# Designing a nanobody against ribosomal protein bS16

The target is small ribosomal subunit protein bS16 from the Terrabacteria group.

Target sequence: MAVKLRLKRIGGRQKPFYRIVAADSRSPRDGKFIEMIGTYNPVKGKDEINIDEEKALKWLNNGAEVTDTVRNIFSRKGIMEKYANSKTKASKKEVKKD

Starting nanobody, numbered sequentially along the chain: QVQLQESGGGLVQAGGSLRLSCAASGNISIDLLMGWYRQAPGKEREFVAAIFLNGGTLYADSVKGRFTISRDNAKNTVYLQMNSLKPEDTAVYYCASDDGDYWGQGTQVTVSS

The predicted pose of the binder on its target:
């Protein structure tokens, strides 16, 4: 089963909000999803991002594909950096920061 | 059916500006995430920018500060204002919806040095 991390719109036209969800890559964009990872409210100049980082990293570590918009949002919250660092930490870590 | 049509590409000198347009038809315009992607010869397609219904935007780091995505919901049209163009921006630019579920045919942008 291939899993994709993608945005799912849940608000109406007046106040559209998005869930960040893990879904089977074969599922329609409006279909069922496996797990909610967070929310994204794209307000001009003041967008709001709420992510369960543990869930996000779990799915990344499990090899989930990530849409470009979700990747961009994760990068803005430092999640992609943490994911990349976790993949290389086991091999080498010489300096630790507080 | 969803239809996306790009326009506004062309040849421009480095440092110049272009404005790309993407007209959308069908059921995608009001409720959809719209975006721009580009593909240079021999390279993979890369994300450029995205805009949400409420006007929120996302940009690739390589274009941040130089490109501006906008939308006119009444005209069902998305724009990409490209300023301070560099030869590295040379590519076919594609309009897309729903994280790439629907794609336009592309418009060529060539930036000469």
């Amino acid at each position: 089963m291939a899993v994709k991390l993608r945005l799912k719109r849940i608000g109406g036209r007046q106040k559209p909000f998005y869930r960040i969800v893990a879904a089977d890559s074969r599922s329609p964009r409006d279909g069922k999803f496996i797990e909610m990872i967070g929310t994204y409210n794209p307000v001009k100049g003041k967008d709001e991002i709420n992510i369960d980082e543990e869930k996000a990293l779990k799915w990344l570590n499990n090899g989930a594909e990530v849409t470009d918009t979700v990747r961009n949002i994760f990068s803005r919250k430092g999640i992609m950096e943490k994911y990349a660092n976790s993949k290389t930490k086991a091999s080498k870590k010489e300096v630790k920061k507080d | 059916q969803v239809q996306l049509q790009e326009s506004g590409g062309g040849l421009v000198q480095a440092g110049g500006s272009l404005r790309l347009s993407c007209a959308a038809s069908g059921n995608i315009s009001i409720d959809l995430l719209m975006g721009w992607y580009r593909q240079a010869p021999g390279k993979e397609r890369e994300f450029v920018a995205a805009i949400f219904l409420n006007g929120g935007t996302l940009y690739a780091d390589s274009v941040k500060g130089r490109f501006t995505i906008s939308r006119d919901n009444a005209k069902n049209t998305v724009y990409l204002q490209m300023n301070s163009l560099k030869p590295e921006d040379t590519a076919v630019y594609y309009c897309a919806s729903d994280d790439g579920d629907y794609w336009g045919q592309g418009t060529q942008v060539t930036v000469s040095s």

All structures and binding effects here are predictions from computer-modelled interfaces, with nothing measured.

## Contacts with the target's R9 and P42

The first mutant changes the binder from D to N at position 31, G to A at 56 and D to G at 98. D31 and D98 form salt bridges with the target's R9 and R29, while G56 hydrogen-bonds to target P42, backbone to backbone. Predicted affinity is much lower, and the model cannot place the binder reliably. Lost charge pairing or crowding at 56 could be responsible.

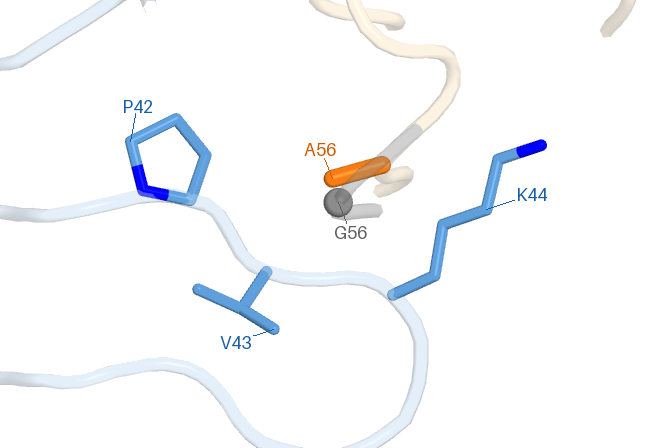
G to A at binder position 56 beside target P42, V43 and K44, with the old side chain gray, the new one orange and the target blue. Here and below, any dashes link polar atoms that lie close in one sampled model; a bond that most other predictions lack is treated as absent in the text.

Next come D to T at position 31, the partner of target R9, and L to Y at 53, which rests on target P16. This mutant comes out ahead in the prediction and becomes the parent sequence. T31 makes no lasting contact and Y53 only grazes target R13 and P16, but binder L32 now packs against R9. The salt bridge from 31 seems dispensable, though these light contacts hardly explain the gain.

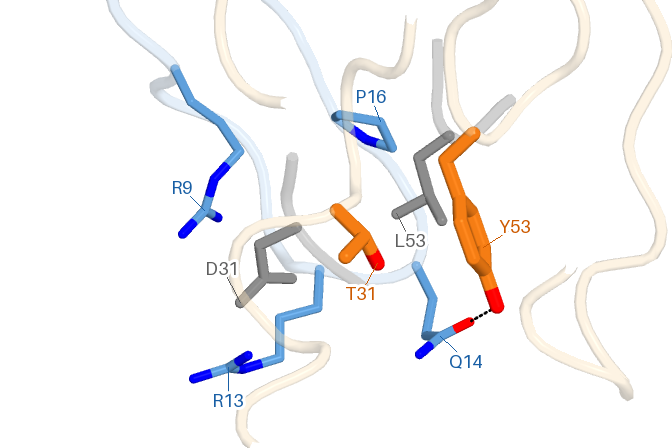
L to Y at 53 and D to T at 31, with target R9, R13, Q14 and P16.

## The target's aromatic patch and T67 to T69

Binder F52 sits against the target's L7, Y18, Y40 and P42, and D99 packs against target T67 and T69, hydrogen-bonding to the latter. The mutant takes F to M at position 52, D to N at 99 and Y to Q at the lightly engaged 53. It falls far behind in the prediction, with no dependable pose. Methionine may fill the patch less well than a flat ring, and asparagine lacks the charge that can strengthen hydrogen bonds.

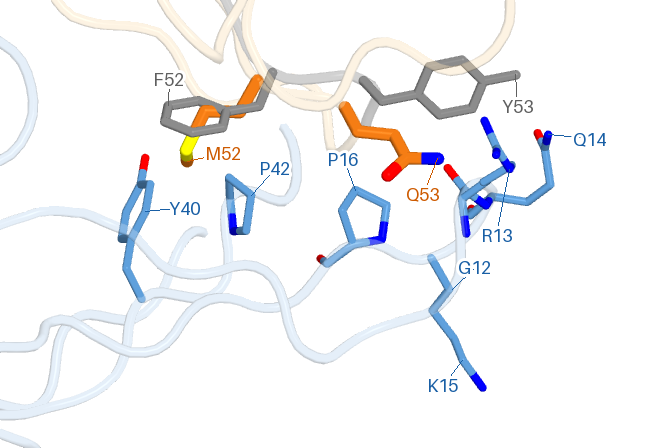
F to M at 52 and Y to Q at 53, overlaid on the parent's pose near target R13, P16, Y40 and P42.

Another mutant combines L to M at position 33, Y to F at 59 and D to Y at 99. L33 and D99 both touch target T69, and Y59 bonds through its backbone to target N72. Predicted affinity is far lower and the docking is uncertain. Phenylalanine could keep that backbone bond, so I suspect the changes around T69.

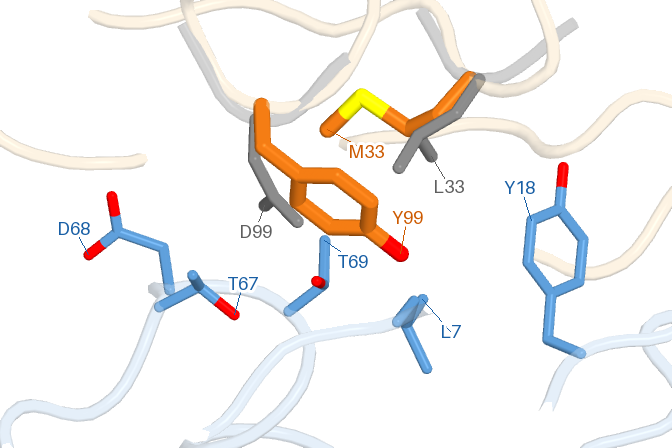
D to Y at 99 and L to M at 33, overlaid on the parent's pose with target Y18, T67, D68 and T69.

The substitutions now are L to V at position 33, Y to W at 53 and D to G at 101. L33 leans on target T69, whereas Y53 brushes target R13 and P16, and D101 brushes R29. The prediction puts this mutant well behind, without a settled complex. Valine may be too short to reach T69, but the effects cannot be separated.

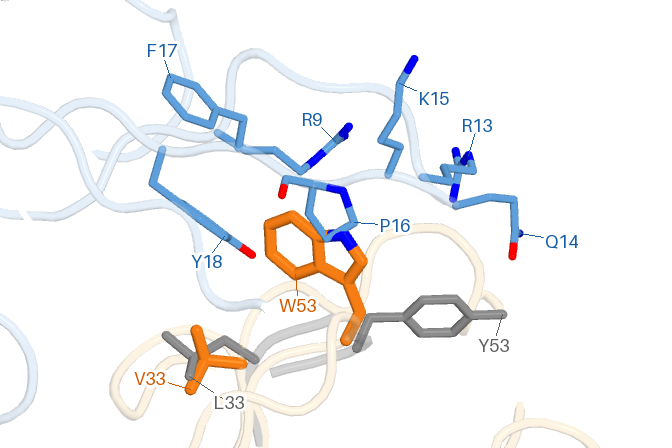
Y to W at 53 and L to V at 33, overlaid on the parent's pose near target R9, R13, P16 and Y18.

Binder L32 lies against target R9 and R13, while G100 has no steady partner. With L to G at position 32 and G to D at 100, predicted affinity is much lower and no clear pose emerges. Glycine leaves the arginines no side chain to meet at 32, and replacing G100 may restrict CDR3.

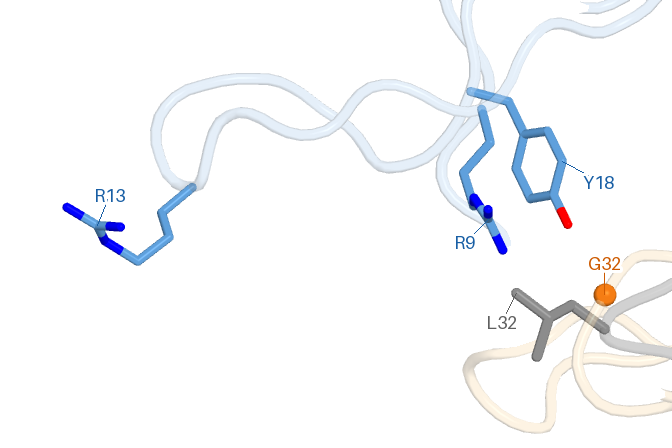
L to G at 32, with target R9, R13 and Y18.

The next mutant has Y to S at position 53, G to Y at 55 and D to L at 99. Y53 skims target R13 and P16, G55 skims P42 and K44, and D99 bonds to T69. It comes out far behind in the prediction, its placement unresolved. Leucine's side chain cannot accept a hydrogen bond from threonine, which is one plausible cause.

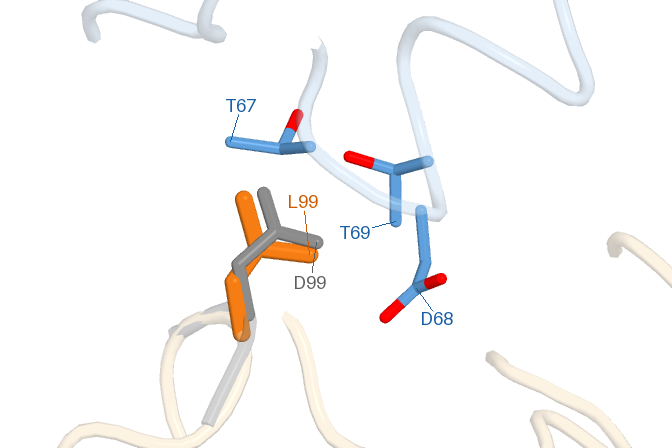
D to L at 99, overlaid on the parent's pose with target T67, D68 and T69.

L to M at position 33, against target T69, is then paired with F to Y at 52, in the aromatic patch. Conservative as both look, predicted affinity is far lower, with no trustworthy pose. The patch may lack room for a hydroxyl, although M33 could equally be at fault.

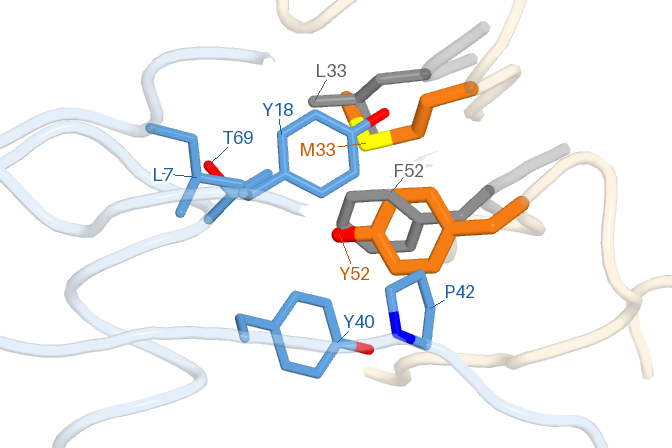
F to Y at 52 and L to M at 33, with target L7, Y18, Y40, P42 and T69.

## The target's proline-bearing loops

Within CDR2, the mutant takes F to N at position 52, N to T at 54 and G to V at 56. F52 covers the aromatic patch, N54 touches target P16 and bonds to the K44 backbone, and G56 bonds to P42. Predicted affinity is much lower, and the binder finds no definite orientation. A small amide probably covers the patch poorly, and branched side chains may strain the turn.

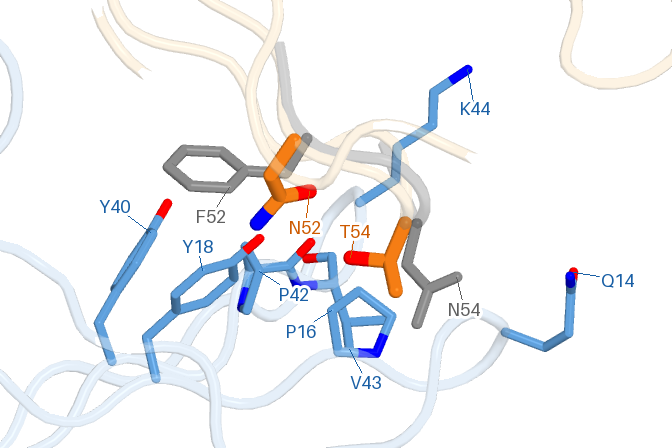
F to N at 52 and N to T at 54, overlaid on the parent's pose near target P16, Y18, Y40, P42 and K44.

The following mutant carries S to D at position 29, N to S at 54 and D to G at 98. Binder S29 and D98 only graze target R13 and R29 respectively, while N54 contacts P16 and K44. It comes out far ahead in the prediction and becomes the parent sequence.

Binder D29 forms a salt bridge with target R9. S54 stays on P16 and bonds to the P42 backbone, and G98 bonds through its backbone to target R29, though D99 loses its bond to the T69 backbone. Restoring an acidic partner for R9 probably helps, but the substitutions share the credit. G98 also appeared in the first mutant, so a poor combination need not condemn each member.

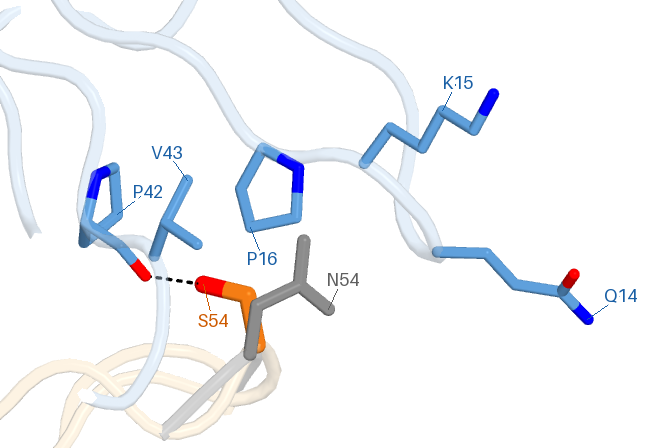
N to S at 54, with target Q14, K15, P16, P42 and V43.

On this parent come F to M at position 52, in the aromatic patch, and S to R at 54, between target P16 and P42. Predicted affinity is far lower, with no reliable docking. Besides the lost ring, a long cation seems ill suited to a site near target K15 and K44.

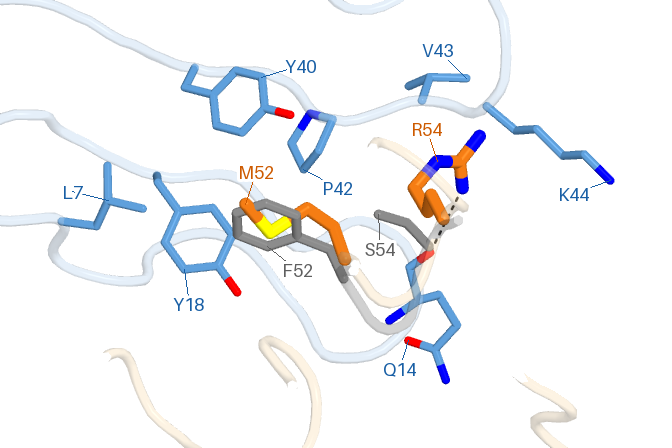
S to R at 54 and F to M at 52, with target L7, Y18, Y40, P42 and K44.

Binder I28 packs against target R13, G98 bonds to R29, and D99 bonds to T67 and T69. The substitutions are I to D at position 28, G to W at 98 and D to K at 99. The mutant lands well behind in the prediction and lacks a convincing pose. Added bulk and a reversed charge in CDR3 may outweigh anything an acid offers R13.

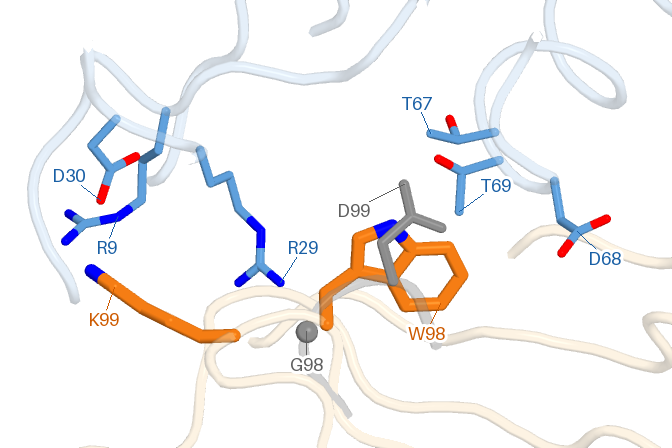
G to W at 98 and D to K at 99, overlaid on the parent's pose with target R9, R29, T67 and T69.

F to M at position 52, on the aromatic patch, now accompanies Y to W at 53, which currently packs against target Q14. Predicted affinity is much lower and the pose is undetermined. Methionine at 52 has now fared badly with different partners, suggesting that the ring matters.

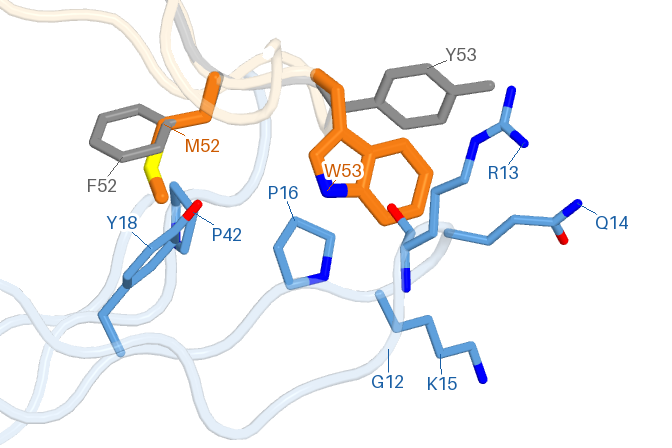
F to M at 52 and Y to W at 53, overlaid on the parent's pose near target Q14, P16, Y18 and P42.

## The target's arginines and the rim of the site

This mutant has I to S at position 30, L to D at 32 and Y to K at 59. I30 has no steady contact, L32 lies on target R9 and R13, and Y59 makes its backbone bond to N72. Predicted affinity is higher, and all three substitutions pass into the parent sequence.

D32 keeps that packing, reaches target P16, forms salt bridges with R9 and R29, and hydrogen-bonds to Y18. Binder D29 gains a backbone bond to R9, S30 brushes target R29, and K59 retains the N72 bond. Binder Y37 loses a hydrogen bond to target D68, and binder D101 loses a salt bridge with R29. A carboxylate between the arginines is the likeliest source of the gain, though it is not tested alone.

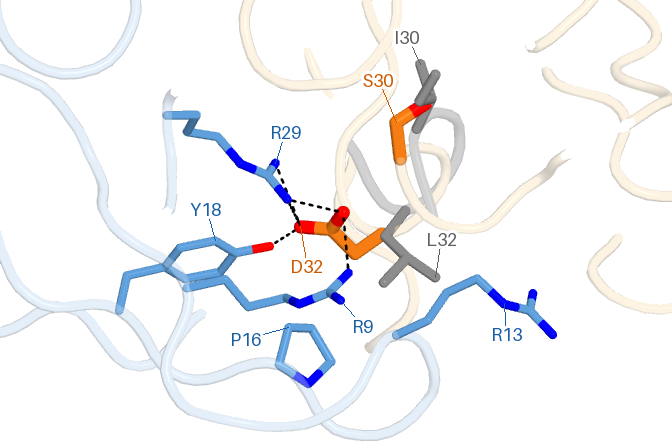
L to D at 32 and I to S at 30, with target R9, R13, P16, Y18 and R29.

Next are F to I at position 52, Y to N at 53 and G to L at 56. F52 occupies the aromatic patch, Y53 now lies along target R13, Q14 and P16, and G56 pairs with the P42 backbone. The prediction leaves this mutant far behind, with no secure placement. Hydrophobicity alone may not suffice at 52, and leucine may crowd 56.

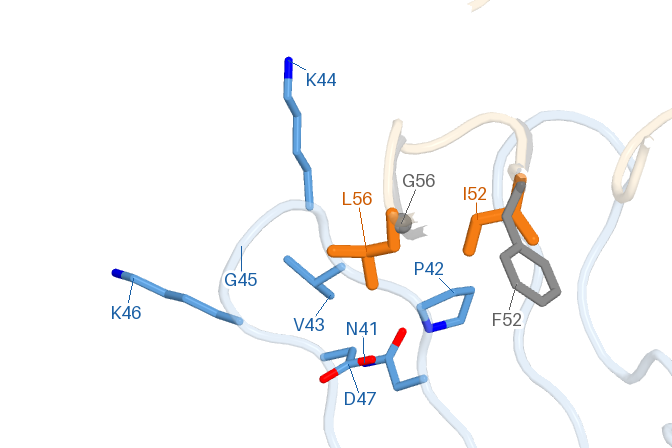
F to I at 52 and G to L at 56, overlaid on the parent's pose along target N41 to D47.

Another set is A to G at position 50, Y to F at 53 and T to D at 57. A50 grazes target T69, Y53 covers R13, Q14 and P16, and T57 grazes Y40 and R76. Predicted affinity is much lower, although a pose is still modelled. G50 loses contact, F53 keeps only R13, and D57 additionally approaches target D47, where like charges may repel. Binder I28 and T31 gain hydrogen bonds to R13, and Y37 to D68, but D29 loses its backbone bond to R9 and D32 its salt bridge with R29. The new bonds apparently do not compensate.

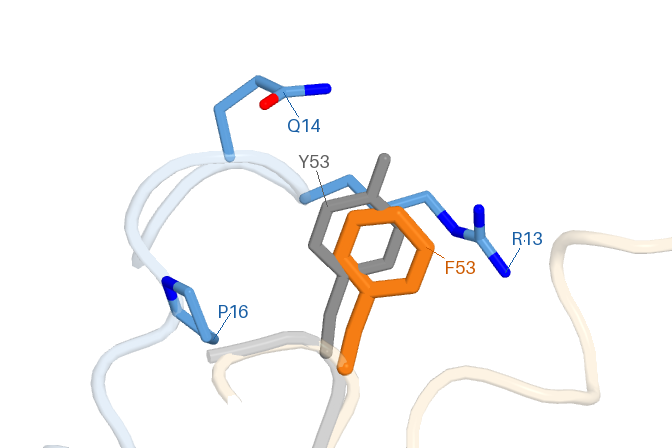
Y to F at 53, with target R13, Q14 and P16.

Binder G56 bonds to target P42, and D99 to T69. With G to R at position 56 and D to N at 99, the mutant comes out far behind in the prediction, and the model cannot settle on a complex. Arginine may disrupt the close backbone approach, while asparagine may hold T69 less firmly.

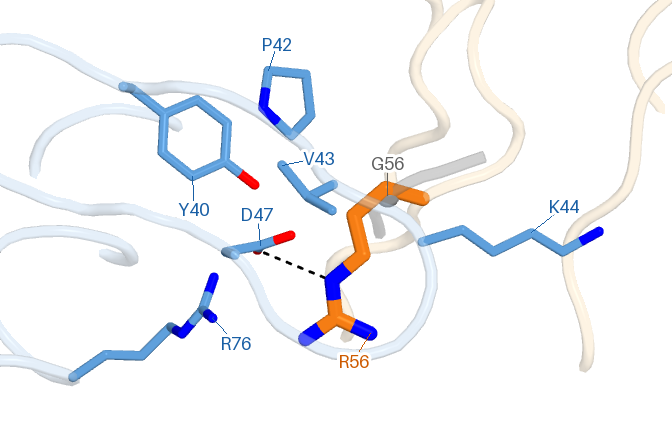
G to R at 56, with target Y40, P42, V43, K44, D47 and R76.

## What the target wants

The best design is the mutant that introduced S30, D32 and K59, and it also carries D29, T31, Y53, S54 and G98. Its predicted affinity is far higher than the starting nanobody's, and its interface is modelled with confidence.

Final sequence: QVQLQESGGGLVQAGGSLRLSCAASGNIDSTDLMGWYRQAPGKEREFVAAIFYSGGTLKADSVKGRFTISRDNAKNTVYLQMNSLKPEDTAVYYCASGDGDYWGQGTQVTVSS

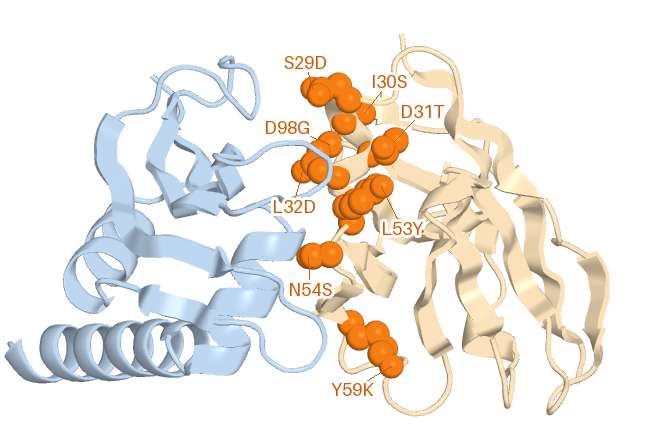
The final complex, with the target pale blue, the binder pale orange and side chains that differ from the start as orange spheres.

The predictions favor acidic CDR1 residues facing the target's arginines: D29 for R9, and D32 for R9 and R29, with I28 packing against R13. In CDR2 they favor phenylalanine at 52 on target L7, Y18, Y40 and P42, tyrosine at 53 along R13, Q14 and P16, and small residues, S54 and G56, bonding to the P42 backbone.

On the target's helical side, binder L58 packs against T69, N72 and I73, and D99 holds T67 and T69. Framework Y37, F47 and R45 meet target D68, the last through a salt bridge. Position 59 bonds through its backbone and accepts either tyrosine or lysine.

The predictions argue against replacing the binder's F52, G56, D99 or L33, since every mutant that does so falls far behind. They also discourage bulky or positive side chains at 54 and 56. These substitutions always came with others, so each warning is an inference from a pattern.